Editing an antibody Fv against an archaeal thioredoxin-like protein

The target was a thioredoxin-like fold domain-containing protein from Archaea, possibly a single domain of it. Its site combined hydrophobic strand residues with loops containing methionine and glycine, bordered by charged helices.

Target sequence: MKIEVFHSDPPCKKCQKSSEIAKKVAEEFEDITVEDFGPNDGRFDELGIMMTPTTVIEEQILKQGGVPREEEVRKAIQKFKGD

Starting Fv: VH: DVQLQESGPSLVKPSQTLSLTCSVTGDPESIFLWSWIRKFPGNRLEYMGFVSDKGIIFYNPSLKSRISITRDTSKNQYYLDLNSVTTEDTATYYCANNFGEYWGQGTLVTVSA VL: DIVLTQSPATLSVTPGNSVSLSCRASQSVRHFLHWYQQKSHESPRLLIKYAIFLESGIPSRFSGSGSGTDFTLSINSVETEDFGMYFCQQDKSYNWTFGGGTKLEIK

Modelled complex:
């Protein structure tokens, strides 16, 4: 399972917090990878991302333009794992 | 928690400019997108436009030459100006933030001679 | 413009029963589809974001499904506080649009 965090260049405070939350919550589960992307990556256009930070789980946007709550990330992971 | 409050006139004459203010309280640092939406009689909703903290501006093409959305970050306020109104602009106007996470209570504006 | 067509326009239900509300887009919006509730004399409230994700504080009897052009909001065991208007909204492009709404009313 992949979580992707999209950030500004340089990463803003909210961007850093979103990455920290994703990594923290991912540690509660097996086989979760968290990857960070900057605005020069073509990945923004592939996913239709308009704002930063944006958190994506399994190619679906969870939160755009703000920091997700830990519970939101946890529930999204559980939804995709069938838990 | 974020609170939004619309303020401005409830009655505007045709051909005038409708000007509304949205005041943001609670946690204004959590806001990244400032928008205006209106609800016409008959329950039709229309996104009027937005501005973002990254400088992205979008105006609904149906309003593009008549609408302006501006911000005063020192006052935690943002504004709607709609020029050359007609009776068809009669609606309840909402300010909203962050893709609809937060909404004001709405203000009815009637355009009438 | 991307047109969102909601059906039915009015849905009458006895509390305790389950319902599904439809939203169809004139072209693919991928997962950029959101659901709102609006009760009489209240502001819209965000229920579901990006087709499937329940907004914080929304009861788990609400769920969303679909992608592309066909989307569904489901309410399991409707409660009396659920009656009101339901709108879908898309933000695939900056020209954001709403559906015409479904009125959920007591049977």
């Amino acid at each position: 399972m992949k979580i992707e965090v999209f950030h500004s260049d340089p990463p803003c405070k909210k961007c850093q917090k979103s990455s920290e939350i994703a990594k923290k919550v991912a540690e509660e589960f097996e086989d979760i990878t968290v990857e960070d992307f900057g605005p020069n990556d073509g990945r923004f256009d592939e996913l239709g991302i308009m704002m930063t930070p944006t958190t994506v789980i399994e190619e679906q946007i969870l939160k755009q333009g703000g920091v997700p709550r830990e519970e939101e990330v946890r529930k999204a992971i559980q939804k995709f794992k069938g838990d | 928690d974020v609170q939004l409050q619309e303020s401005g006139p409830s009655l505007v004459k045709p051909s005038q400019t409708l000007s509304l203010t949205c005041s943001v309280t609670g946690d204004p640092e959590s806001i990244f997108l400032w928008s205006w939406i209106r609800k016409f009689p008959g329950n039709r909703l229309e996104y009027m436009g937005f501005v973002s903290d990254k400088g992205i501006i979008f105006y609904n093409p149906s309003l593009k030459s008549r609408i302006s959305i501006t911000r005063d970050t020192s006052k935690n306020q943002y504004y709607l100006d709609l020029n050359s109104v007609t009776t068809e602009d009669t609606a309840t106007y909402y300010c909203a933030n962050n893709f609809g996470e937060y909404w004001g209570q709405g203000t009815l504006v009637t355009v009438s001679a | 413009d991307i047109v969102l067509t909601q059906s039915p326009a009015t849905l009458s239900v006895t509390p305790g029963n389950s319902v599904s509300l439809s939203c169809r887009a004139s072209q693919s919006v991928r997962h950029f589809l959101h659901w709102y509730q609006q009760k009489s004399h209240e502001s819209p409230r965000l229920l579901i974001k990006y087709a499937i994700f329940l907004e914080s504080g929304i009861p788990s009897r609400f769920s969303g499904s679909g992608s592309g052009t066909d989307f569904t909001l489901s309410i399991n065991s409707v409660e009396t506080e659920d009656f009101g208007m339901y709108f879908c909204q898309q933000d695939k492009s900056y020209n954001w649009t709403f559906g015409g709404g479904t009125k959920l009313e007591i049977k």

Binder residues carry H: for the heavy chain or L: for the light chain, and target residues have no prefix. Numbering is sequential along each chain and follows no antibody scheme. Nothing was measured, and every structure and outcome here was computed.

Design 1 made the edit H:Ile31→Thr in CDR-H1, where the isoleucine only grazed Lys14. Following this edit, predicted binding was reduced, and the starting Fv remained the running best. The variant could not be placed reliably on the target, and so faint a contact did not explain the loss.

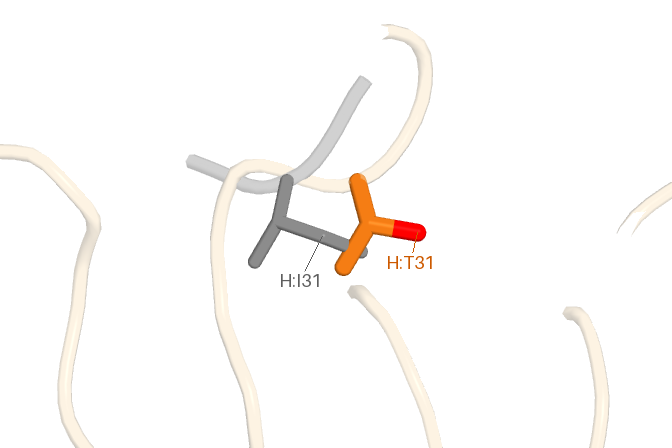
H:Ile31→Thr, with the old side chain gray and the new one orange; target residues, blue in close-ups, are too distant to be drawn here. Only one of the repeated predictions is pictured each time, with dashes for its possible hydrogen bonds; the discussion ignores those that don't recur across predictions.

Design 2 combined H:Ile56→Leu + H:Phe99→Tyr + L:Tyr94→Gly. H:Ile56 in CDR-H2 brushed Met50, H:Phe99 in CDR-H3 lay against Met50, Met51 and Gln64, and L:Tyr94 in CDR-L3 rested on Met50. Following these edits, the target was expected to be bound far worse than by the running best. No dependable binding geometry emerged. Disturbing the aromatic cover over the methionines may have been costly, but no single edit could be blamed.

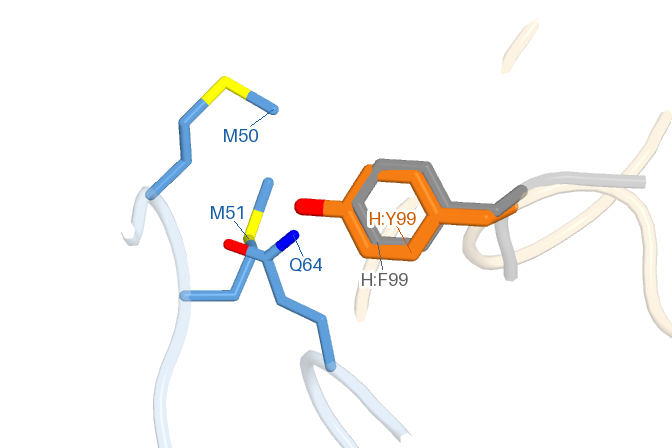
H:Phe99→Tyr, overlaid on the earlier pose, with Met50, Met51 and Gln64.

Design 3 introduced H:Phe50→Tyr in CDR-H2, where the ring just reached Met51. In comparison to the running best, this binder showed a large loss of predicted affinity. Its position on the target was uncertain; possibly the added hydroxyl fitted poorly near the nonpolar methionine.

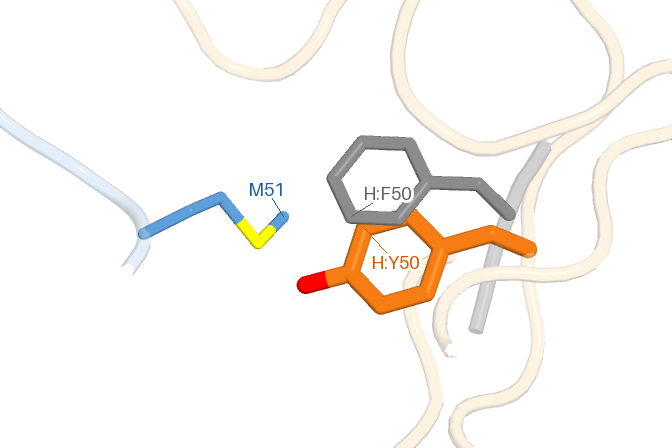
H:Phe50→Tyr, overlaid on the earlier pose, with Met51.

Design 4 made the edit L:Phe32→His in CDR-L1, replacing a ring that sat against Gly48 and Ile61. The variant was predicted to bind far better and became the running best. The histidine hydrogen-bonded to the Gly48 backbone, and L:Ile52 gained packing against Gln60. Glycine leaves its backbone accessible, which probably suited a compact polar ring better than a purely hydrophobic one.

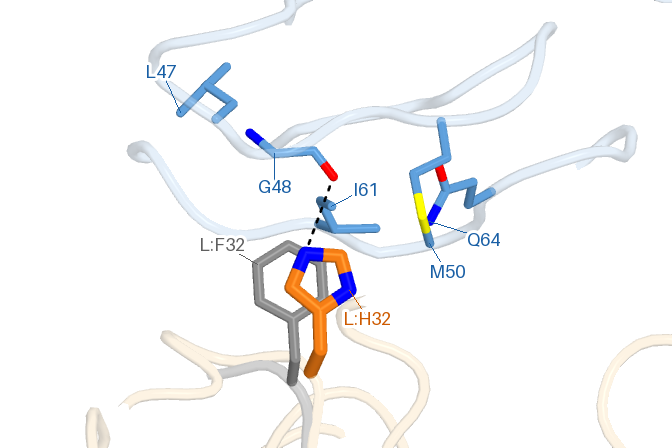
L:Phe32→His with Leu47, Gly48, Met50, Ile61 and Gln64.

Design 5 combined L:Arg30→Trp + L:His32→Arg + L:Tyr94→His. In CDR-L1, L:Arg30 hydrogen-bonded to the Glu46 backbone and leaned on Leu47, while L:His32 bonded to Gly48; L:Tyr94 touched Met50. With these edits engineered in, the target was predicted to find the binder a far looser partner. No reliable complex was obtained. Losing the histidine's hydrogen bond was one plausible cause among several.

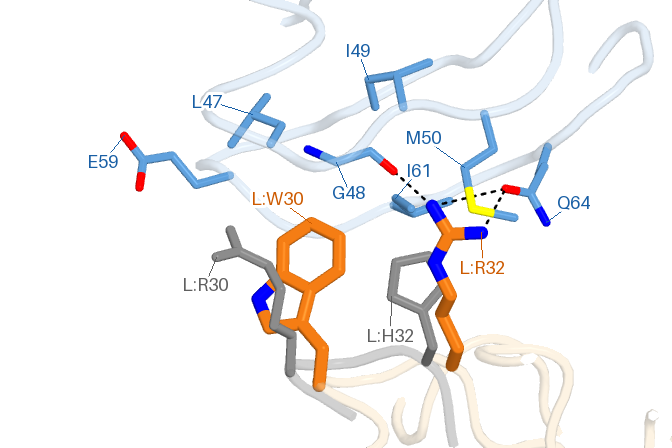
L:Arg30→Trp + L:His32→Arg near Leu47, Gly48, Met50, Glu59 and Ile61.

Design 6 introduced L:Tyr50→Val in CDR-L2. The tyrosine lay across Ile61 and Leu62 and hydrogen-bonded to Gln64. Following this edit, computed binding was greatly reduced. The variant had no convincing placement, and valine was probably too short to cover this hydrophobic stretch of strand.

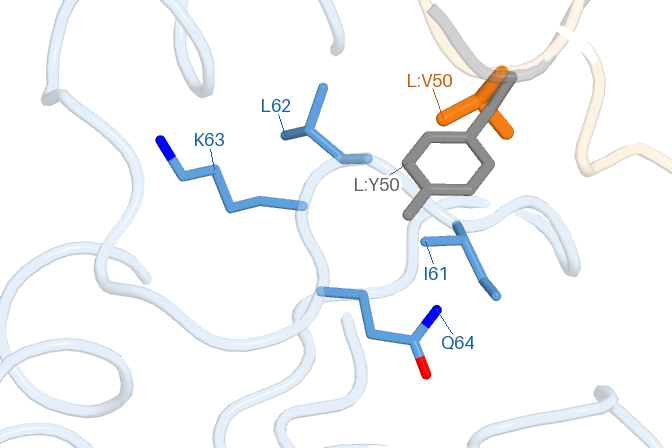
L:Tyr50→Val, overlaid on the earlier pose, with Ile61, Leu62, Lys63 and Gln64.

Design 7 repeated H:Phe50→Tyr, now alongside L:His32 and with the phenylalanine packed against Met51. Following the edit, the target was expected to be bound far worse than by the running best. The tyrosine only skimmed Met50 and no longer rested on Met51. The same result in two backgrounds suggested that the hydroxyl was poorly accommodated.

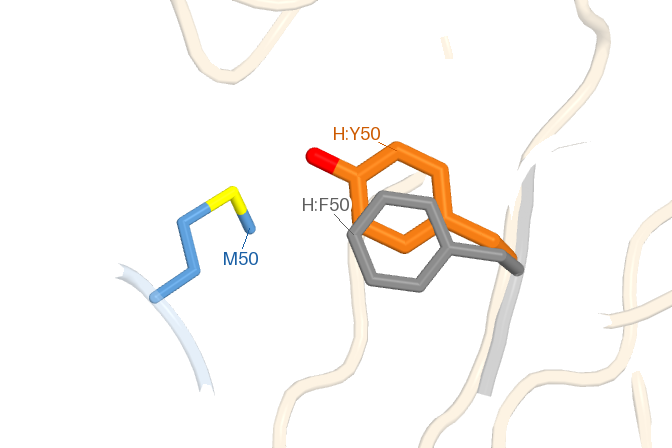
H:Phe50→Tyr with Met50, the earlier binder overlaid on the new pose.

Design 8 made the edit L:Arg30→Gly, removing the side chain that reached Leu47 and the Glu46 backbone. In comparison to the running best, this binder showed essentially no change in predicted affinity, and the edit was not kept. Glycine made no lasting contact, so the arginine's interactions apparently contributed little overall.

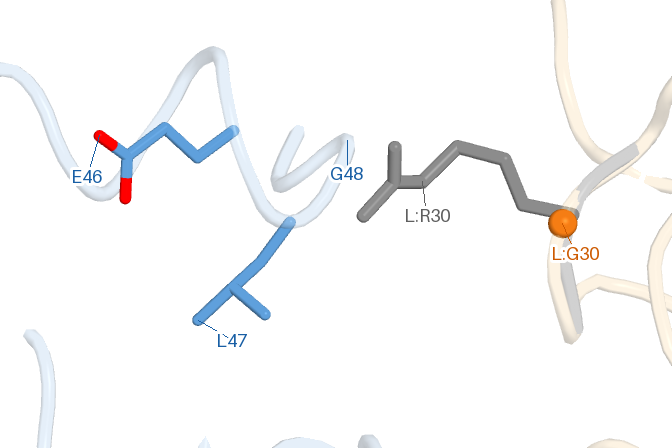
L:Arg30→Gly with Glu46, Leu47 and Gly48.

Design 9 combined L:Arg30→Trp + L:Ser56→Gly + L:Asp91→Arg. The arginine contacted Glu46 and Leu47, whereas L:Ser56 in CDR-L2 scarcely met Arg69 and L:Asp91 in CDR-L3 grazed Met50. The variant was predicted to bind worse. L:Trp30 kept the Leu47 packing without the hydrogen bond, L:Gly56 made no persistent contact, and L:Arg91 only brushed Met50. Since L:Arg30 had seemed dispensable, the lost bond was an unlikely explanation, and the cause remained unresolved.

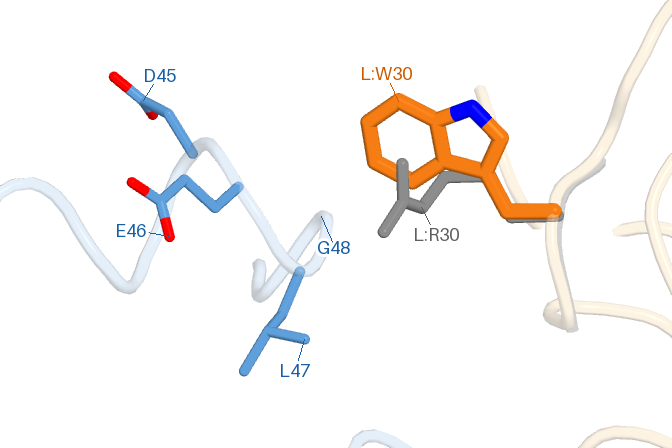
L:Arg30→Trp with Asp45, Glu46, Leu47 and Gly48.

Design 10 combined H:Ile31→Thr + H:Phe32→Met + L:Tyr50→Phe. In CDR-H1, the H:Ile31 backbone hydrogen-bonded to Lys14 and H:Phe32 lay along Lys63 to Gly66. L:Tyr50 covered Ile61 and Leu62 and bonded to Gln64. With these edits engineered in, the target was predicted to find the binder a tighter partner, and all three entered the running best.

H:Thr31 kept the backbone bond, H:Met32 settled against Lys14, Pro53 and Gly65, and L:Phe50 rested on Ile61, Leu62 and Gln64. Elsewhere, H:Asp1 gained a salt bridge to Arg69, and H:Glu29 gained packing and a backbone-to-backbone hydrogen bond with Val67. H:Phe99 left Met51 and Gln64, while L:Lys49 no longer sat near the like-charged Lys63. The flexible methionine may have let CDR-H1 reseat, although no edit was isolated here. H:Ile31→Thr alone had been unfavorable in the starting Fv, so either its effect depended on context or the other edits outweighed it.

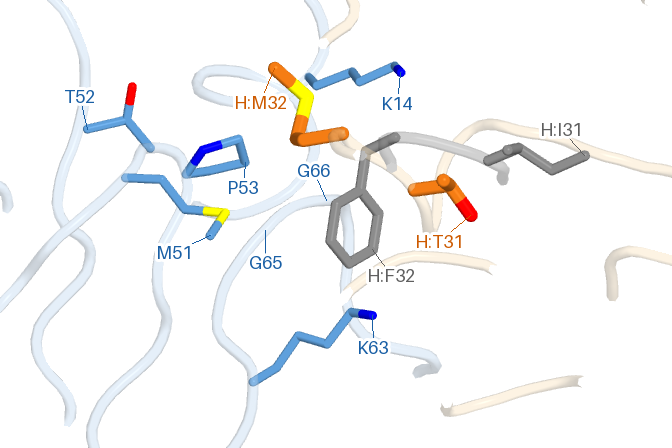
H:Ile31→Thr + H:Phe32→Met near Lys14, Met51, Pro53, Lys63, Gly65 and Gly66.

Design 11 introduced L:Glu55→Arg in CDR-L2, where the glutamate lay close to the similarly negative Glu72. Following this edit, predicted binding was sharply reduced. The arginine formed no salt bridge or other stable contact with the target. The contacts did not explain the loss, though an added positive charge may have been unwelcome where L:Lys49 already paired with Glu72.

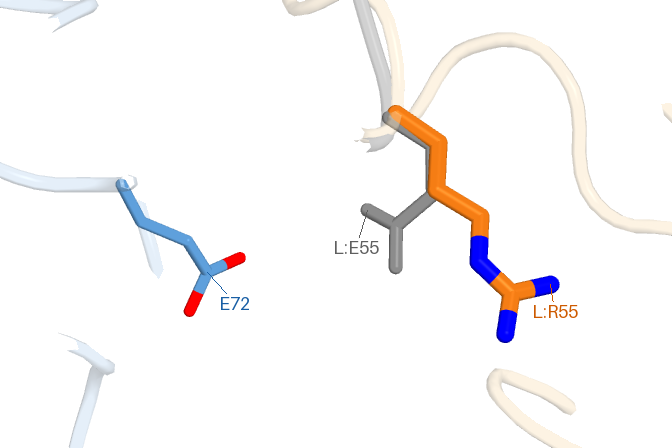
L:Glu55→Arg with Glu72.

Design 12 combined H:Ser30→His + L:Ile52→Pro + L:Tyr94→Val. The backbone of H:Ser30 in CDR-H1 bonded to Lys63, L:Ile52 in CDR-L2 touched Gln60 and Lys79, and L:Tyr94 lay on Met50. Following these edits, the target was expected to be bound far worse than by the running best. H:His30 kept the backbone bond, added a hydrogen bond to the Val67 backbone and packed against Val67 and Arg69. However, L:Pro52 retained only Lys79, L:Val94 lost Met50, and L:Lys49 lost its hydrogen bond to the Leu62 backbone. The light-chain losses, perhaps involving distortion by proline, may have outweighed the new contacts.

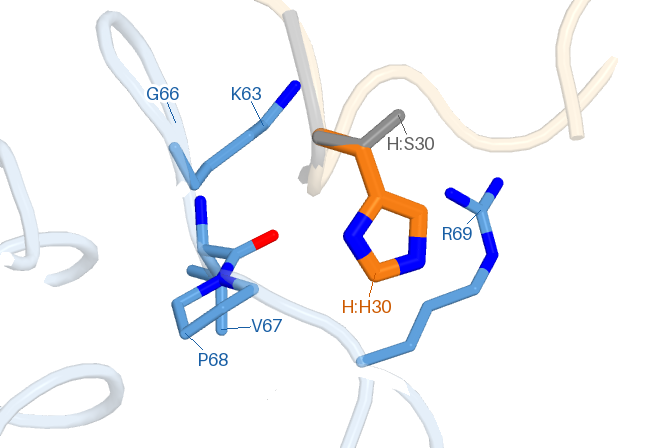
H:Ser30→His with Lys63, Gly66, Val67, Pro68 and Arg69.

Design 13 made the edit H:Thr31→Tyr at the residue whose backbone bonded to Lys14. In comparison to the running best, this binder showed a large loss of computed affinity. The tyrosine merely grazed Lys14 and Gly65, and the links from H:Asp1 to Arg69 and from H:Glu29 to Val67 disappeared. The bulky ring probably kept the loop from seating closely.

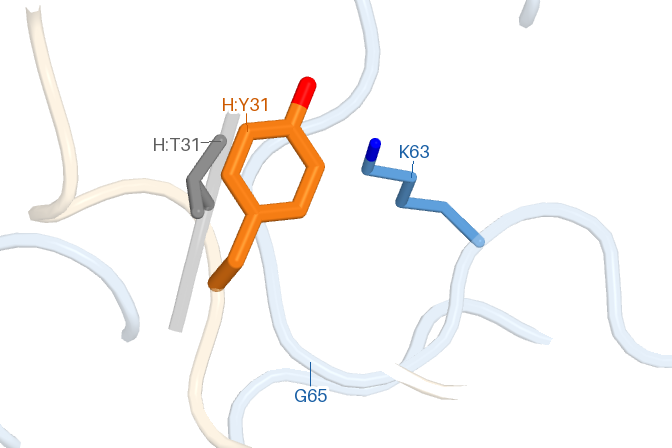
H:Thr31→Tyr with Lys63 and Gly65.

Design 14 introduced L:Ser93→Arg in CDR-L3, where the serine had marginal contact with Met50. The variant was predicted to bind far worse and could not be positioned with confidence. A long, charged side chain may have fitted badly beside the methionine, but the contacts offered little evidence.

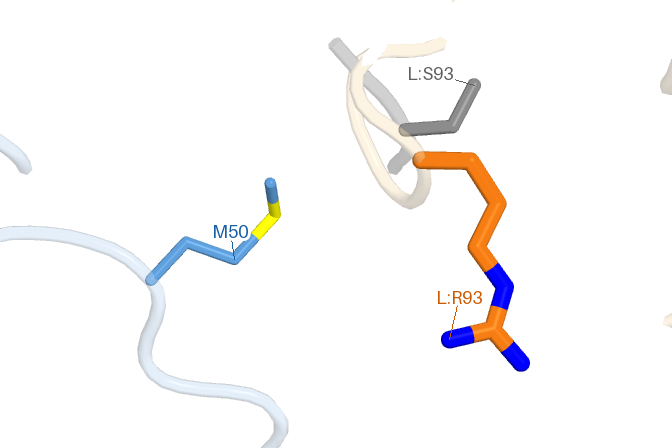
L:Ser93→Arg with Met50.

Design 15 made the edit H:Ile56→Asp in CDR-H2, where the isoleucine by then had no consistent target contact. With this edit engineered in, the target was predicted to find the binder a tighter partner, making it the running best. The aspartate also stayed clear of the target, and L:Tyr94 lost its packing on Met50. Direct contacts did not explain the gain; longer-range attraction to Lys14 was one possibility.

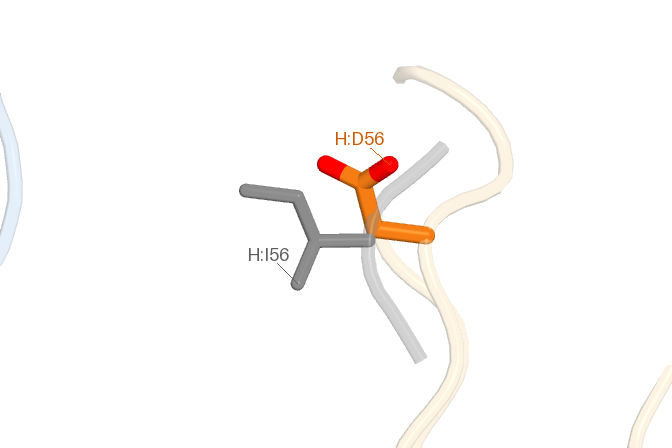
H:Ile56→Asp, with no target residue near enough to be drawn.

Design 16 introduced H:Glu29→Ile in CDR-H1, where the glutamate lay against Val67 and the two backbones were hydrogen-bonded. Following this edit, modelled binding was greatly reduced. Isoleucine held no contact, and the links from H:Asp1 to Arg69, H:Ser30 to Lys63 and H:Met32 to Lys14 were lost, although H:Phe99 regained Met51 and Gln64. A branched, uncharged side chain probably shifted the loop on this basic surface, disrupting even backbone bonds.

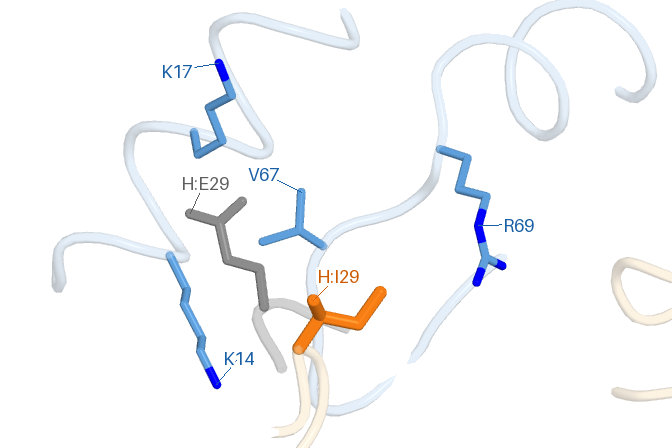
H:Glu29→Ile with Lys14, Lys17, Val67 and Arg69.

The best overall was design 15, carrying H:Ile31→Thr + H:Phe32→Met + H:Ile56→Asp + L:Phe32→His + L:Tyr50→Phe. It was predicted to bind far better than the starting Fv, with a confidently modelled interface.

Final Fv: VH: DVQLQESGPSLVKPSQTLSLTCSVTGDPESTMLWSWIRKFPGNRLEYMGFVSDKGDIFYNPSLKSRISITRDTSKNQYYLDLNSVTTEDTATYYCANNFGEYWGQGTLVTVSA VL: DIVLTQSPATLSVTPGNSVSLSCRASQSVRHHLHWYQQKSHESPRLLIKFAIFLESGIPSRFSGSGSGTDFTLSINSVETEDFGMYFCQQDKSYNWTFGGGTKLEIK

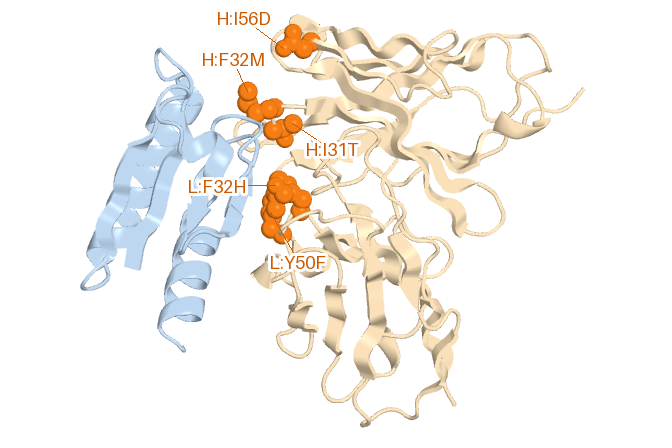
The whole final complex, with the target pale blue, the binder pale orange and side chains that differ from the start as orange spheres.

Taken together, the predictions favored a closely seated CDR-H1, with backbone hydrogen bonds from H:Glu29, H:Ser30 and H:Thr31 to Val67, Lys63 and Lys14, respectively. This arrangement went with glutamate at H:29, a small side chain at H:31 and methionine at H:32. Around it, acidic H:Asp1, H:Asp53 and H:Glu101 paired with Arg69, Lys14 and Lys63, and aspartate was preferred to isoleucine at H:56.

In the light chain, the predictions favored an aromatic ring at L:50 over Ile61 and Leu62, supported by hydrophobic L:Ile52 and L:Phe53 and by the salt bridge from L:Lys49 to Glu72. Histidine was preferred to phenylalanine at L:32, although its Gly48 bond was not among the final contacts, while L:30 tolerated losing its side chain. The predictions argued against tyrosine at H:31 or H:50, isoleucine at H:29, valine at L:50, and arginine at L:55 or L:93.